Interviewer: A methionine sits amid a largely hydrophobic, helical patch on our target, the phosphate transport accessory protein PhoU, with a pair of arginines to one side.

The target sequence is MDKRHFDVELDQLRHKLVMMATKVEILINYSIEAIRKRDAAVVGTATAMDKEIDQMEIDIEEAAISLIARHQPAAGDLRFLVGAIKINNDLERIGDHGVNIAQSAALLAGRPAVKVLADIPWMAGLAVSMLKDSLDSFISANPEKAREVCTRDDQVDDLKDQILSIVLTFMMENPGFISEGMTLILVARNLERIADLATDISEEAIYIHQGKVIKHGAEQQSEEGEATR

The starting minibinder is MSIVTLFFFVMLQLFDDDGDDISLEDFEEEVDSGEDKDYFKSLLNSSGGSDFSISDEVIDAAFSSSSSSSEEIDKVLQFFINILLRFIRRR

Here is the predicted structure of the unmutated complex.
């Protein structure tokens, strides 16, 4: 049956999104570990991971467009497929920020670690947890989890401001640290952008669920909404 | 990469939403001491407020400077750091 094949292909698309997000999480964690270790060799590996993520993004976009064109899905499934295309772009952009962090690790190579760096791993943990939960909220159609992710964005913004203040103050007192300090500011900015994009993923999950709830209320008056796929 | 280029990129990332669309590597390739200096001067003027007092000649020297002018570079970097601190503390 065409509906049974559509549901299988839709589940395959969900799986592709989860696999892409997992690769993005691995890239971010690898890049942050490279900041702590000041490992310049990271850039080659991070760039290779990003090329894989770029190919996943192409494959997911093509699969979503093909499902729309072949099946002409009803409003709920159409919203999911359009949301998947948007989230696909957000994941690729998160991957780009992961590469930017890896490039920052190369700029830090050969310099001793300073105490201010400790706050960056905490901020990274929060950003990665937001990414994980945002995608899960989209895949599982869980708007409450998505709303909770959005509340964590304020914590990331506060951590960024704290890191910037500490780093800038230390740069004022230690001119030899200025280059390192600016590089750490870029890392914090990239982590903030990752969290912002995770919030965008969560907003898409909320939007899709609100659309289903409004559509479902109309369908309580009529069963025809799903029959017109 | 020069420290002034890095600082300009940091300012762009923090103050200008369009900066999010460009990587540091691409930014370094696009840096032109002419057009990018004019934009950077405009950004500093709007950020510095009424007590902004840094000459175009000092800014031009910072963008073109080598290690031989470290005191002038340090003054420009201290000024930029103070602007960033004022921005963050007002939030």

How do they meet?

Designer: The binder's first and sixth helices cover the patch around that methionine, Met182, while Asp20 pairs with Arg189 and Arg193. Binder residues run to 91, so any higher number belongs to the target. All structures and outcomes here come from computational prediction, and none is confirmed by experiment.

Interviewer: The first step combines L6Y, D74Q and N82Q. Leu6 rests on Met182, Asp74 has no steady contact, and Asn82 grazes Met172. Does the variant hold on as well as before?

Designer: Even better, in the prediction, so it becomes the parent sequence, the best design so far and the basis for further mutations. Tyr6 keeps Met182, reaches Leu186 and hydrogen bonds to Thr183. Gln82 settles against Met172, and Gln74 brushes Pro175 and Ile178. Longer reach plausibly helps, but no single mutation can claim the gain.

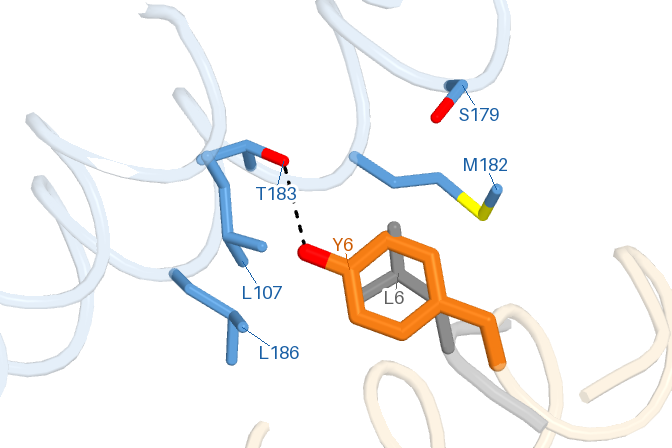
L6Y near Met182, Thr183 and Leu186, with the old side chain gray, the new one orange and target residues blue. Throughout, dashed lines are the polar contacts of just the one model drawn; the text follows the consensus of the predictions, so the two can differ.

Interviewer: Ile3 lies against Ile178 and Met182. Would you expect I3G to help engagement?

Designer: No, it should hinder it. Gly3 makes no lasting contact, probably leaving hydrophobic surface uncovered, and glycine may also loosen the helix.

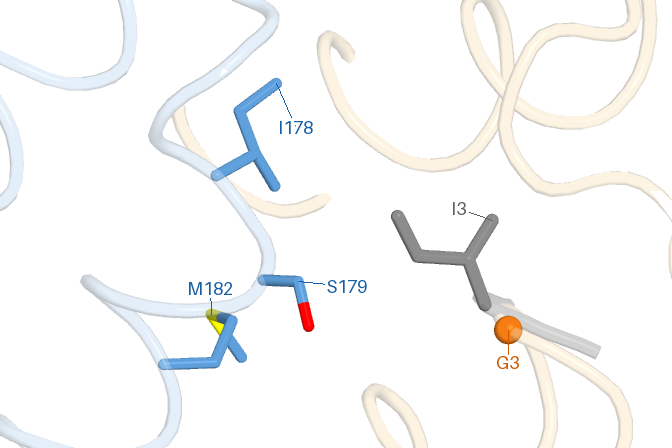
I3G beside Ile178, Ser179 and Met182.

Interviewer: Phe9, on the same helix, leans on Leu186. Is F9A positive, negative or null for affinity?

Designer: Strongly negative, most likely. The model can no longer place the binder with confidence. That is a lot for one lost contact, so the ring may also support the binder's fold.

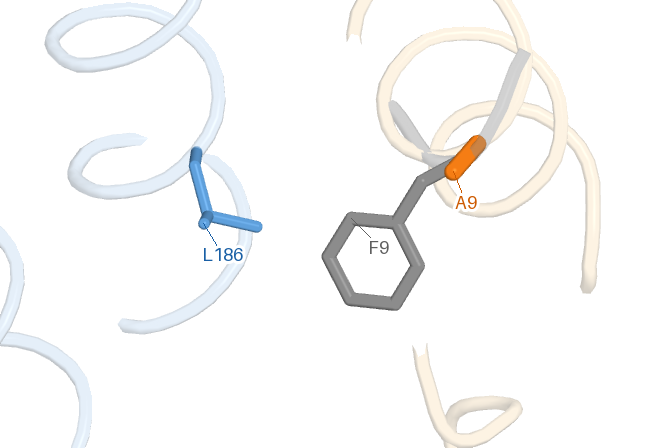
F9A beside Leu186.

Interviewer: Phe7 touches Met182, while Phe79 has no steady partner on the target. True or false: F7S with F79T weakens the binder.

Designer: False, predicted binding strengthens, and both mutations enter the parent sequence. Ser7 still meets Met182, and Thr79 stays clear. Tyr6 now also lies against Leu107 and Thr183, and Ile3 regains a contact with Ser179. Shedding bulk may let the first helix seat better, though either mutation could be responsible.

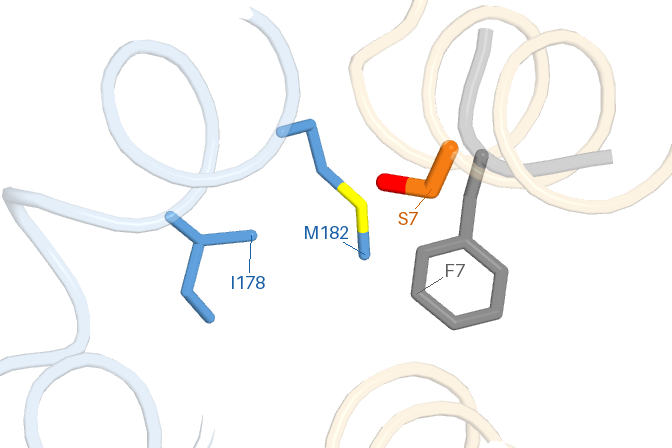
F7S beside Ile178 and Met182.

Interviewer: Gln74, on the sixth helix, only skims Pro175. Does the Q74L variant keep its hold?

Designer: Yes, about as well by prediction, so Gln74 stays. Leucine does pack against Pro175, but a contact at the rim of the site seems to add little.

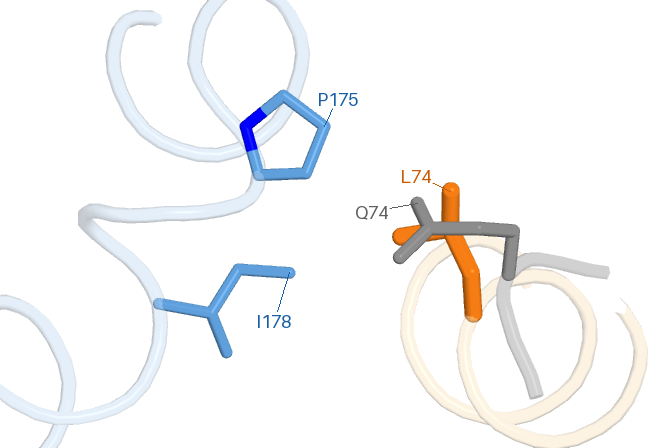
Q74L beside Pro175 and Ile178.

Interviewer: Ile3 now covers Ile178 and Ser179, and Phe15 makes no regular target contact. Should I3L with F15L help?

Designer: No, predicted engagement seems unaffected, and neither is kept. Leu3 covers the same residues and Leu15 remains off the interface. Taken with the glycine result, this suggests position 3 needs hydrophobic bulk more than an exact shape.

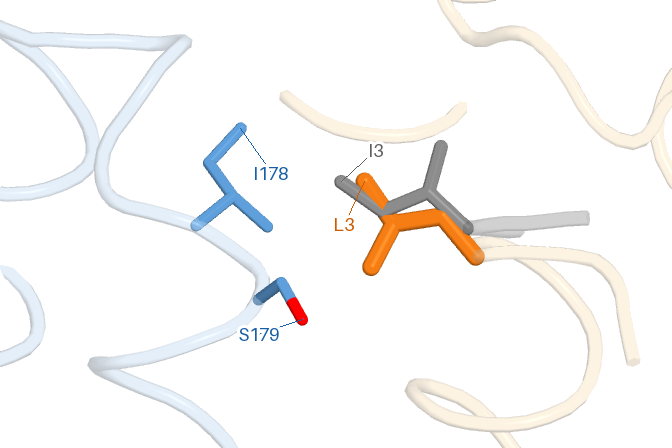
I3L beside Ile178 and Ser179.

Interviewer: Neither Phe8 in the first helix nor Ser33 in the third steadily touches the target. How do you rate F8L with S33K for affinity?

Designer: Positive, most likely, and both join the parent sequence. The new residues are also off the interface, and Phe80 even loses a contact with Met182, so the contacts don't explain the gain.

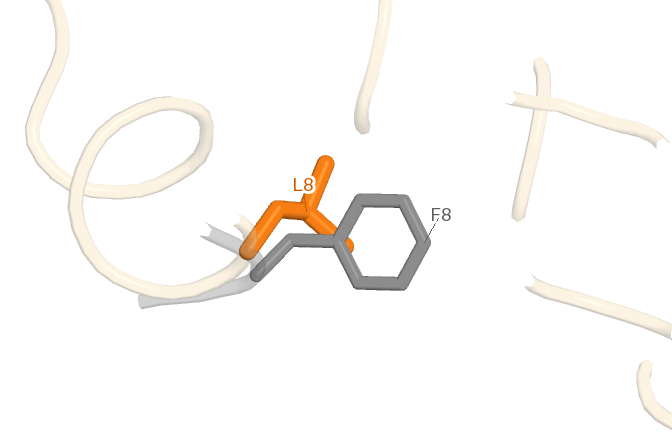
F8L, with no target residue close enough to draw.

Interviewer: Ser7 meets Met182, Asp17 in the second helix grazes both arginines, and Leu85 in the sixth rests on Leu168. True or false: S7A, D17P and L85A together weaken binding.

Designer: True, it is predicted to weaken. The alanines hardly reach Met182 and Leu168, and Pro17 only brushes Arg189. Thinner packing, lost negative charge and a helix strained by proline could each contribute.

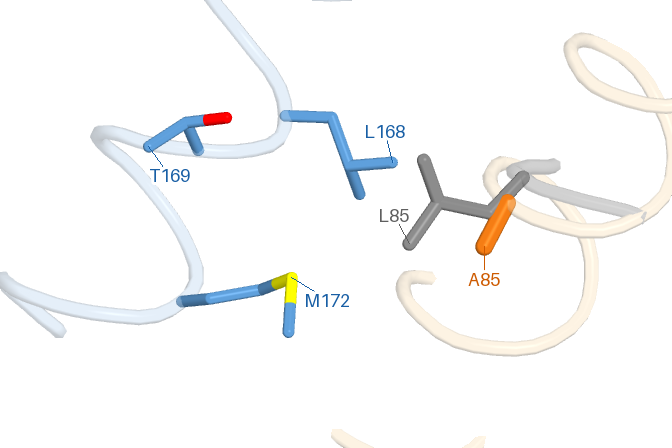
L85A beside Leu168, Thr169 and Met172.

Interviewer: Tyr6 spans Leu107, Met182 and Thr183, Asp17 skirts the arginines, and Ile88 sits on Leu164. With Y6K, D17N and I88S, does the binder hold on as well?

Designer: No, the modelled hold is weaker. Lys6 keeps Met182 and hydrogen bonds to Ser179, but gives up Leu107 and Thr183. Asn17 just grazes Arg189, and Ser88 still meets Leu164. The new bond apparently cannot offset the combined loss of ring, charge and hydrophobic bulk.

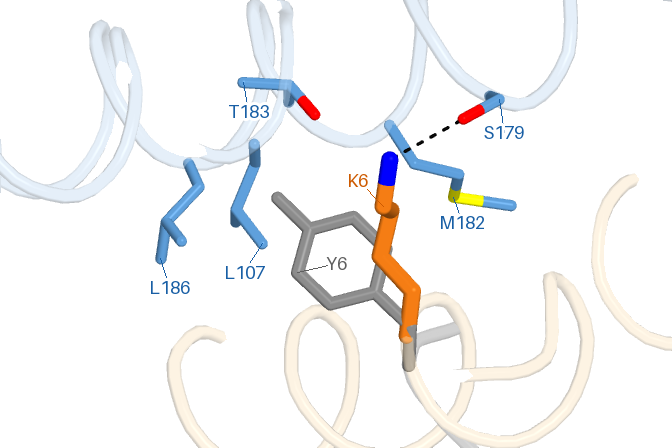
Y6K among Leu107, Ser179, Met182, Thr183 and Leu186.

Interviewer: Leu14, in the first helix, nestles against Leu164, Ile185 and Arg189. The terminal Arg91 lies near the like-charged Lys160. Would you expect L14G with R91K to help?

Designer: No, it should hinder engagement severely. Gly14 loses all three contacts, while Lys91 keeps the same charge near Lys160. The missing leucine is the likelier cause, though this step doesn't isolate it.

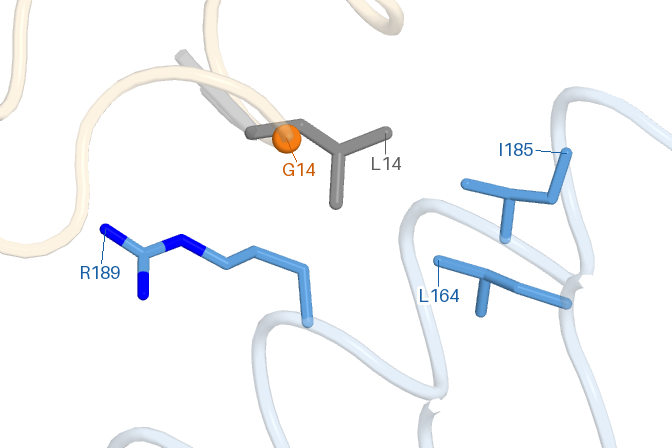
L14G beside Leu164, Ile185 and Arg189.

Interviewer: Asp20 forms a salt bridge with Arg193, and Leu84 lies across Leu168 and Met182. What is your rating for D20R with L84G?

Designer: Very negative for predicted affinity. Arg20 finds no stable partner, and Gly84 scarcely reaches Leu168. Placing positive charge by an arginine and hollowing out the hydrophobic contact could both be costly.

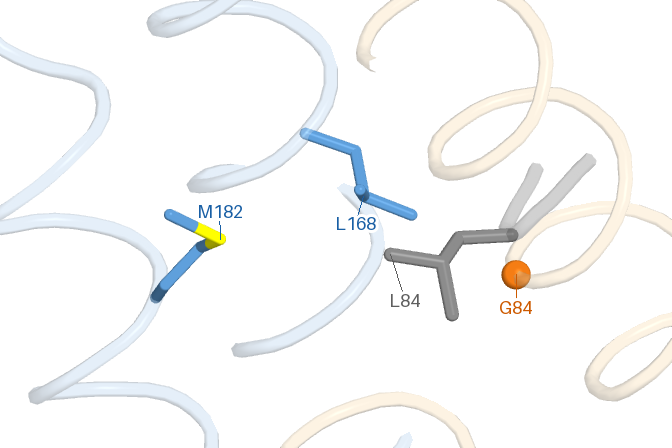
L84G beside Leu168 and Met182.

Interviewer: Tyr6 hydrogen bonds to Thr183 alongside its packing, and the loop residue Asp16 bonds to Arg189 through its backbone. True or false: Y6N with D16W makes a weaker binder.

Designer: True, much weaker in the prediction, with no reliable bound arrangement. Asparagine probably cannot span the tyrosine's surface, and tryptophan may disturb the loop, but their effects can't be separated.

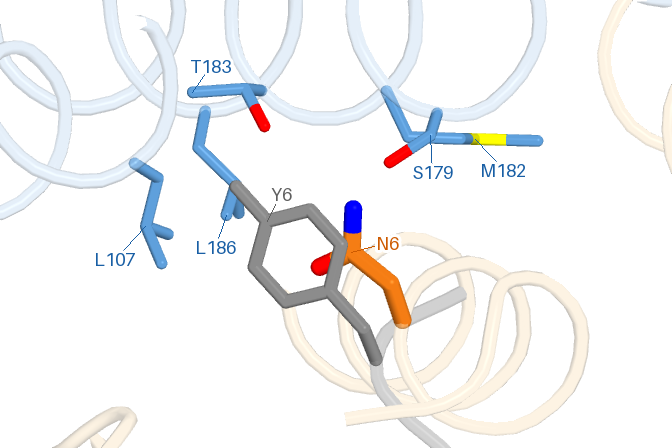
Y6N among Leu107, Ser179, Met182, Thr183 and Leu186.

Interviewer: Take F9T, D17L and L85A, where the old residues touch Leu186, the fringe of the arginine pair and Leu168, respectively. Does the hold survive?

Designer: No, the predicted hold is far poorer, and the binder's placement is uncertain. Losing Phe9 alone did as much earlier, so it is a suspect, though the other two mutations may add to the damage.

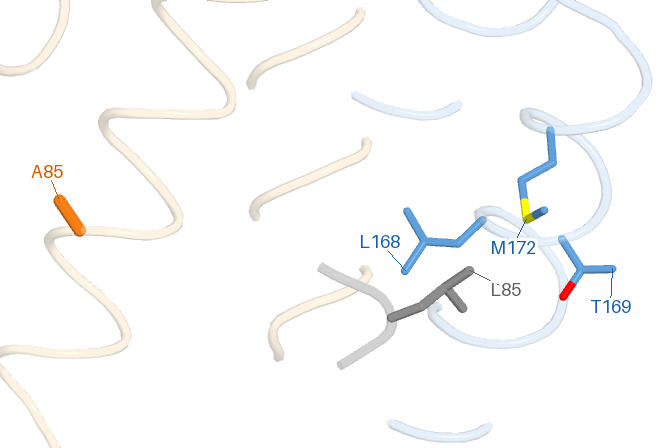
L85A beside Leu168, Thr169 and Met172, with the variant overlaid on the earlier design's pose.

Interviewer: Asp16 has its backbone bond to Arg189. On the sixth helix, Leu77 rests on Ile178, and Gln78 skims Met171, Met172 and Ile178. Should D16T, L77V and Q78V help?

Designer: No, they should hinder engagement. Thr16 keeps the bond, Val77 keeps Ile178, and Val78 and Gln82 pack against Met172, but Leu84 slips off Met182. Valine is a poor helix former, so a pair of them may unsettle this helix.

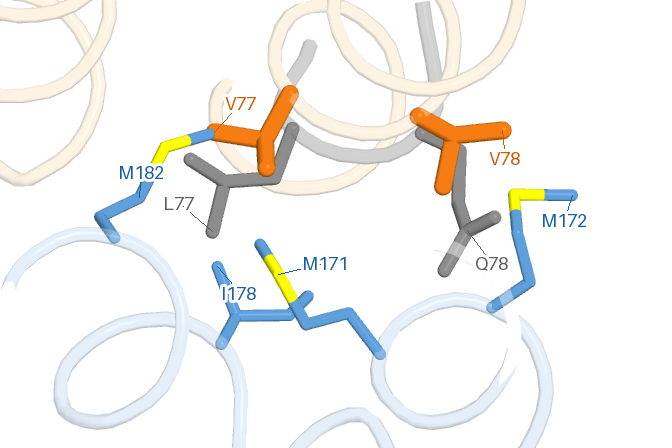
Q78V and L77V near Met171, Met172, Ile178 and Met182.

Interviewer: Leu14 sits against Leu164, Ile185 and Arg189, and Leu77 against Ile178. How do L14W and L77K rate together?

Designer: Sharply negative for affinity, most likely, and no dependable complex emerges. Tryptophan may be too large for its space, and lysine brings charge to a hydrophobic contact.

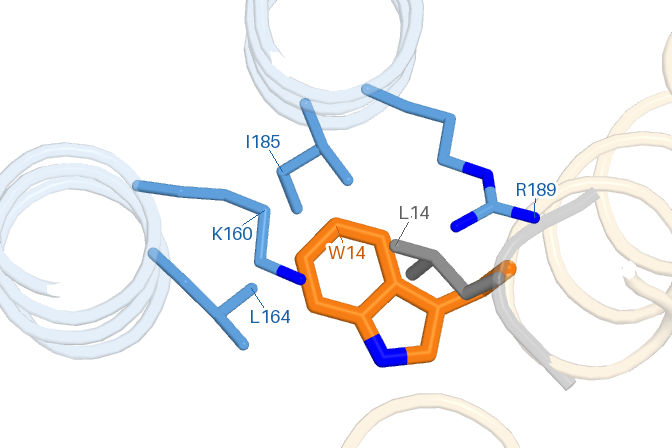
L14W among Lys160, Leu164, Ile185 and Arg189.

Interviewer: True or false: L14R alone, replacing that same leucine, weakens binding.

Designer: True, predicted binding drops steeply, again without a trustworthy pose. This time position 14 is isolated. Arginine would put positive charge between hydrophobic residues and Arg189. With the glycine and tryptophan variants, it suggests a need for a medium-sized hydrophobic side chain.

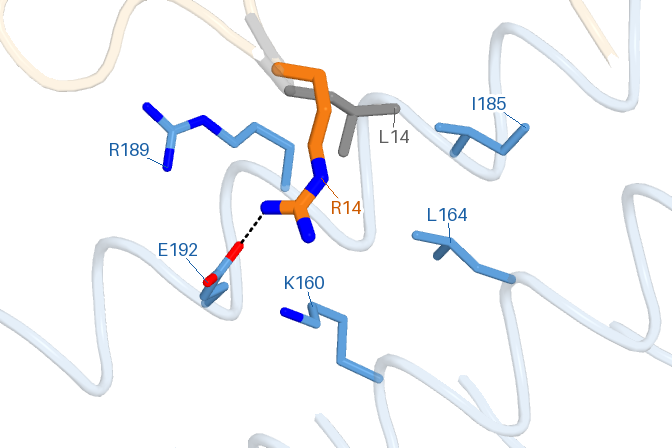
L14R among Lys160, Leu164, Ile185, Arg189 and Glu192.

Interviewer: Ser64 lies in a loop with no steady target contact. Does the S64N variant hold on as well?

Designer: Yes, and better in the prediction, so it is kept. Asn64 also stays off the target, but Asp20 regains its salt bridge to Arg189. Any link is presumably indirect, and the contacts don't reveal it.

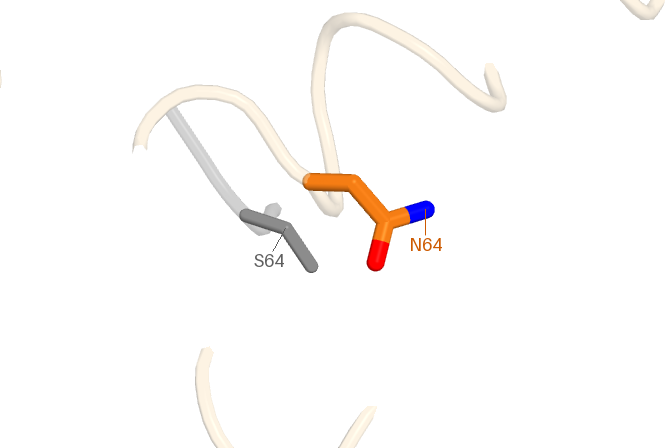
S64N, with no target residue close enough to draw.

Interviewer: Which design comes out best overall?

Designer: That one, carrying L6Y, F7S, F8L, S33K, S64N, D74Q, F79T and N82Q. It is predicted to bind far better than the start, with a confidently modelled interface.

Its sequence is MSIVTYSLFVMLQLFDDDGDDISLEDFEEEVDKGEDKDYFKSLLNSSGGSDFSISDEVIDAAFNSSSSSSEEIQKVLQTFIQILLRFIRRR

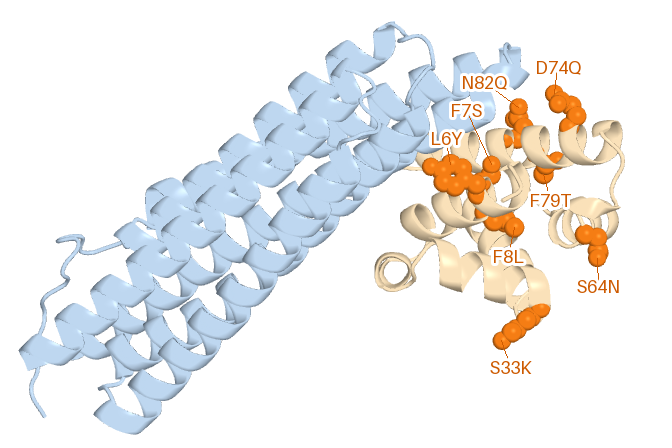
The final complex, with the target pale blue, the binder pale orange and side chains that differ from the start as orange spheres.

Interviewer: So what does this target want from a binder?

Designer: The predictions favor two helices covering its hydrophobic patch. On the first, that means isoleucine or leucine at position 3, Tyr6 reaching Thr183, Val10 over Met182, and Leu14 against Leu164 and Ile185. A small serine suffices at position 7, while Phe9 is worth keeping even though its target contact comes and goes. On the sixth helix, Leu77, Ile81, Leu84, Leu85 and Ile88 supply aliphatic packing from Ile178 to Leu164. Asp17 and Asp20 provide negative charge for the arginines.

The predictions disfavor stripping side chains from the hydrophobic contacts and placing positive charge near Arg189 or Arg193. That evidence is clearest at positions 3, 9 and 14, where single mutations reveal the cost.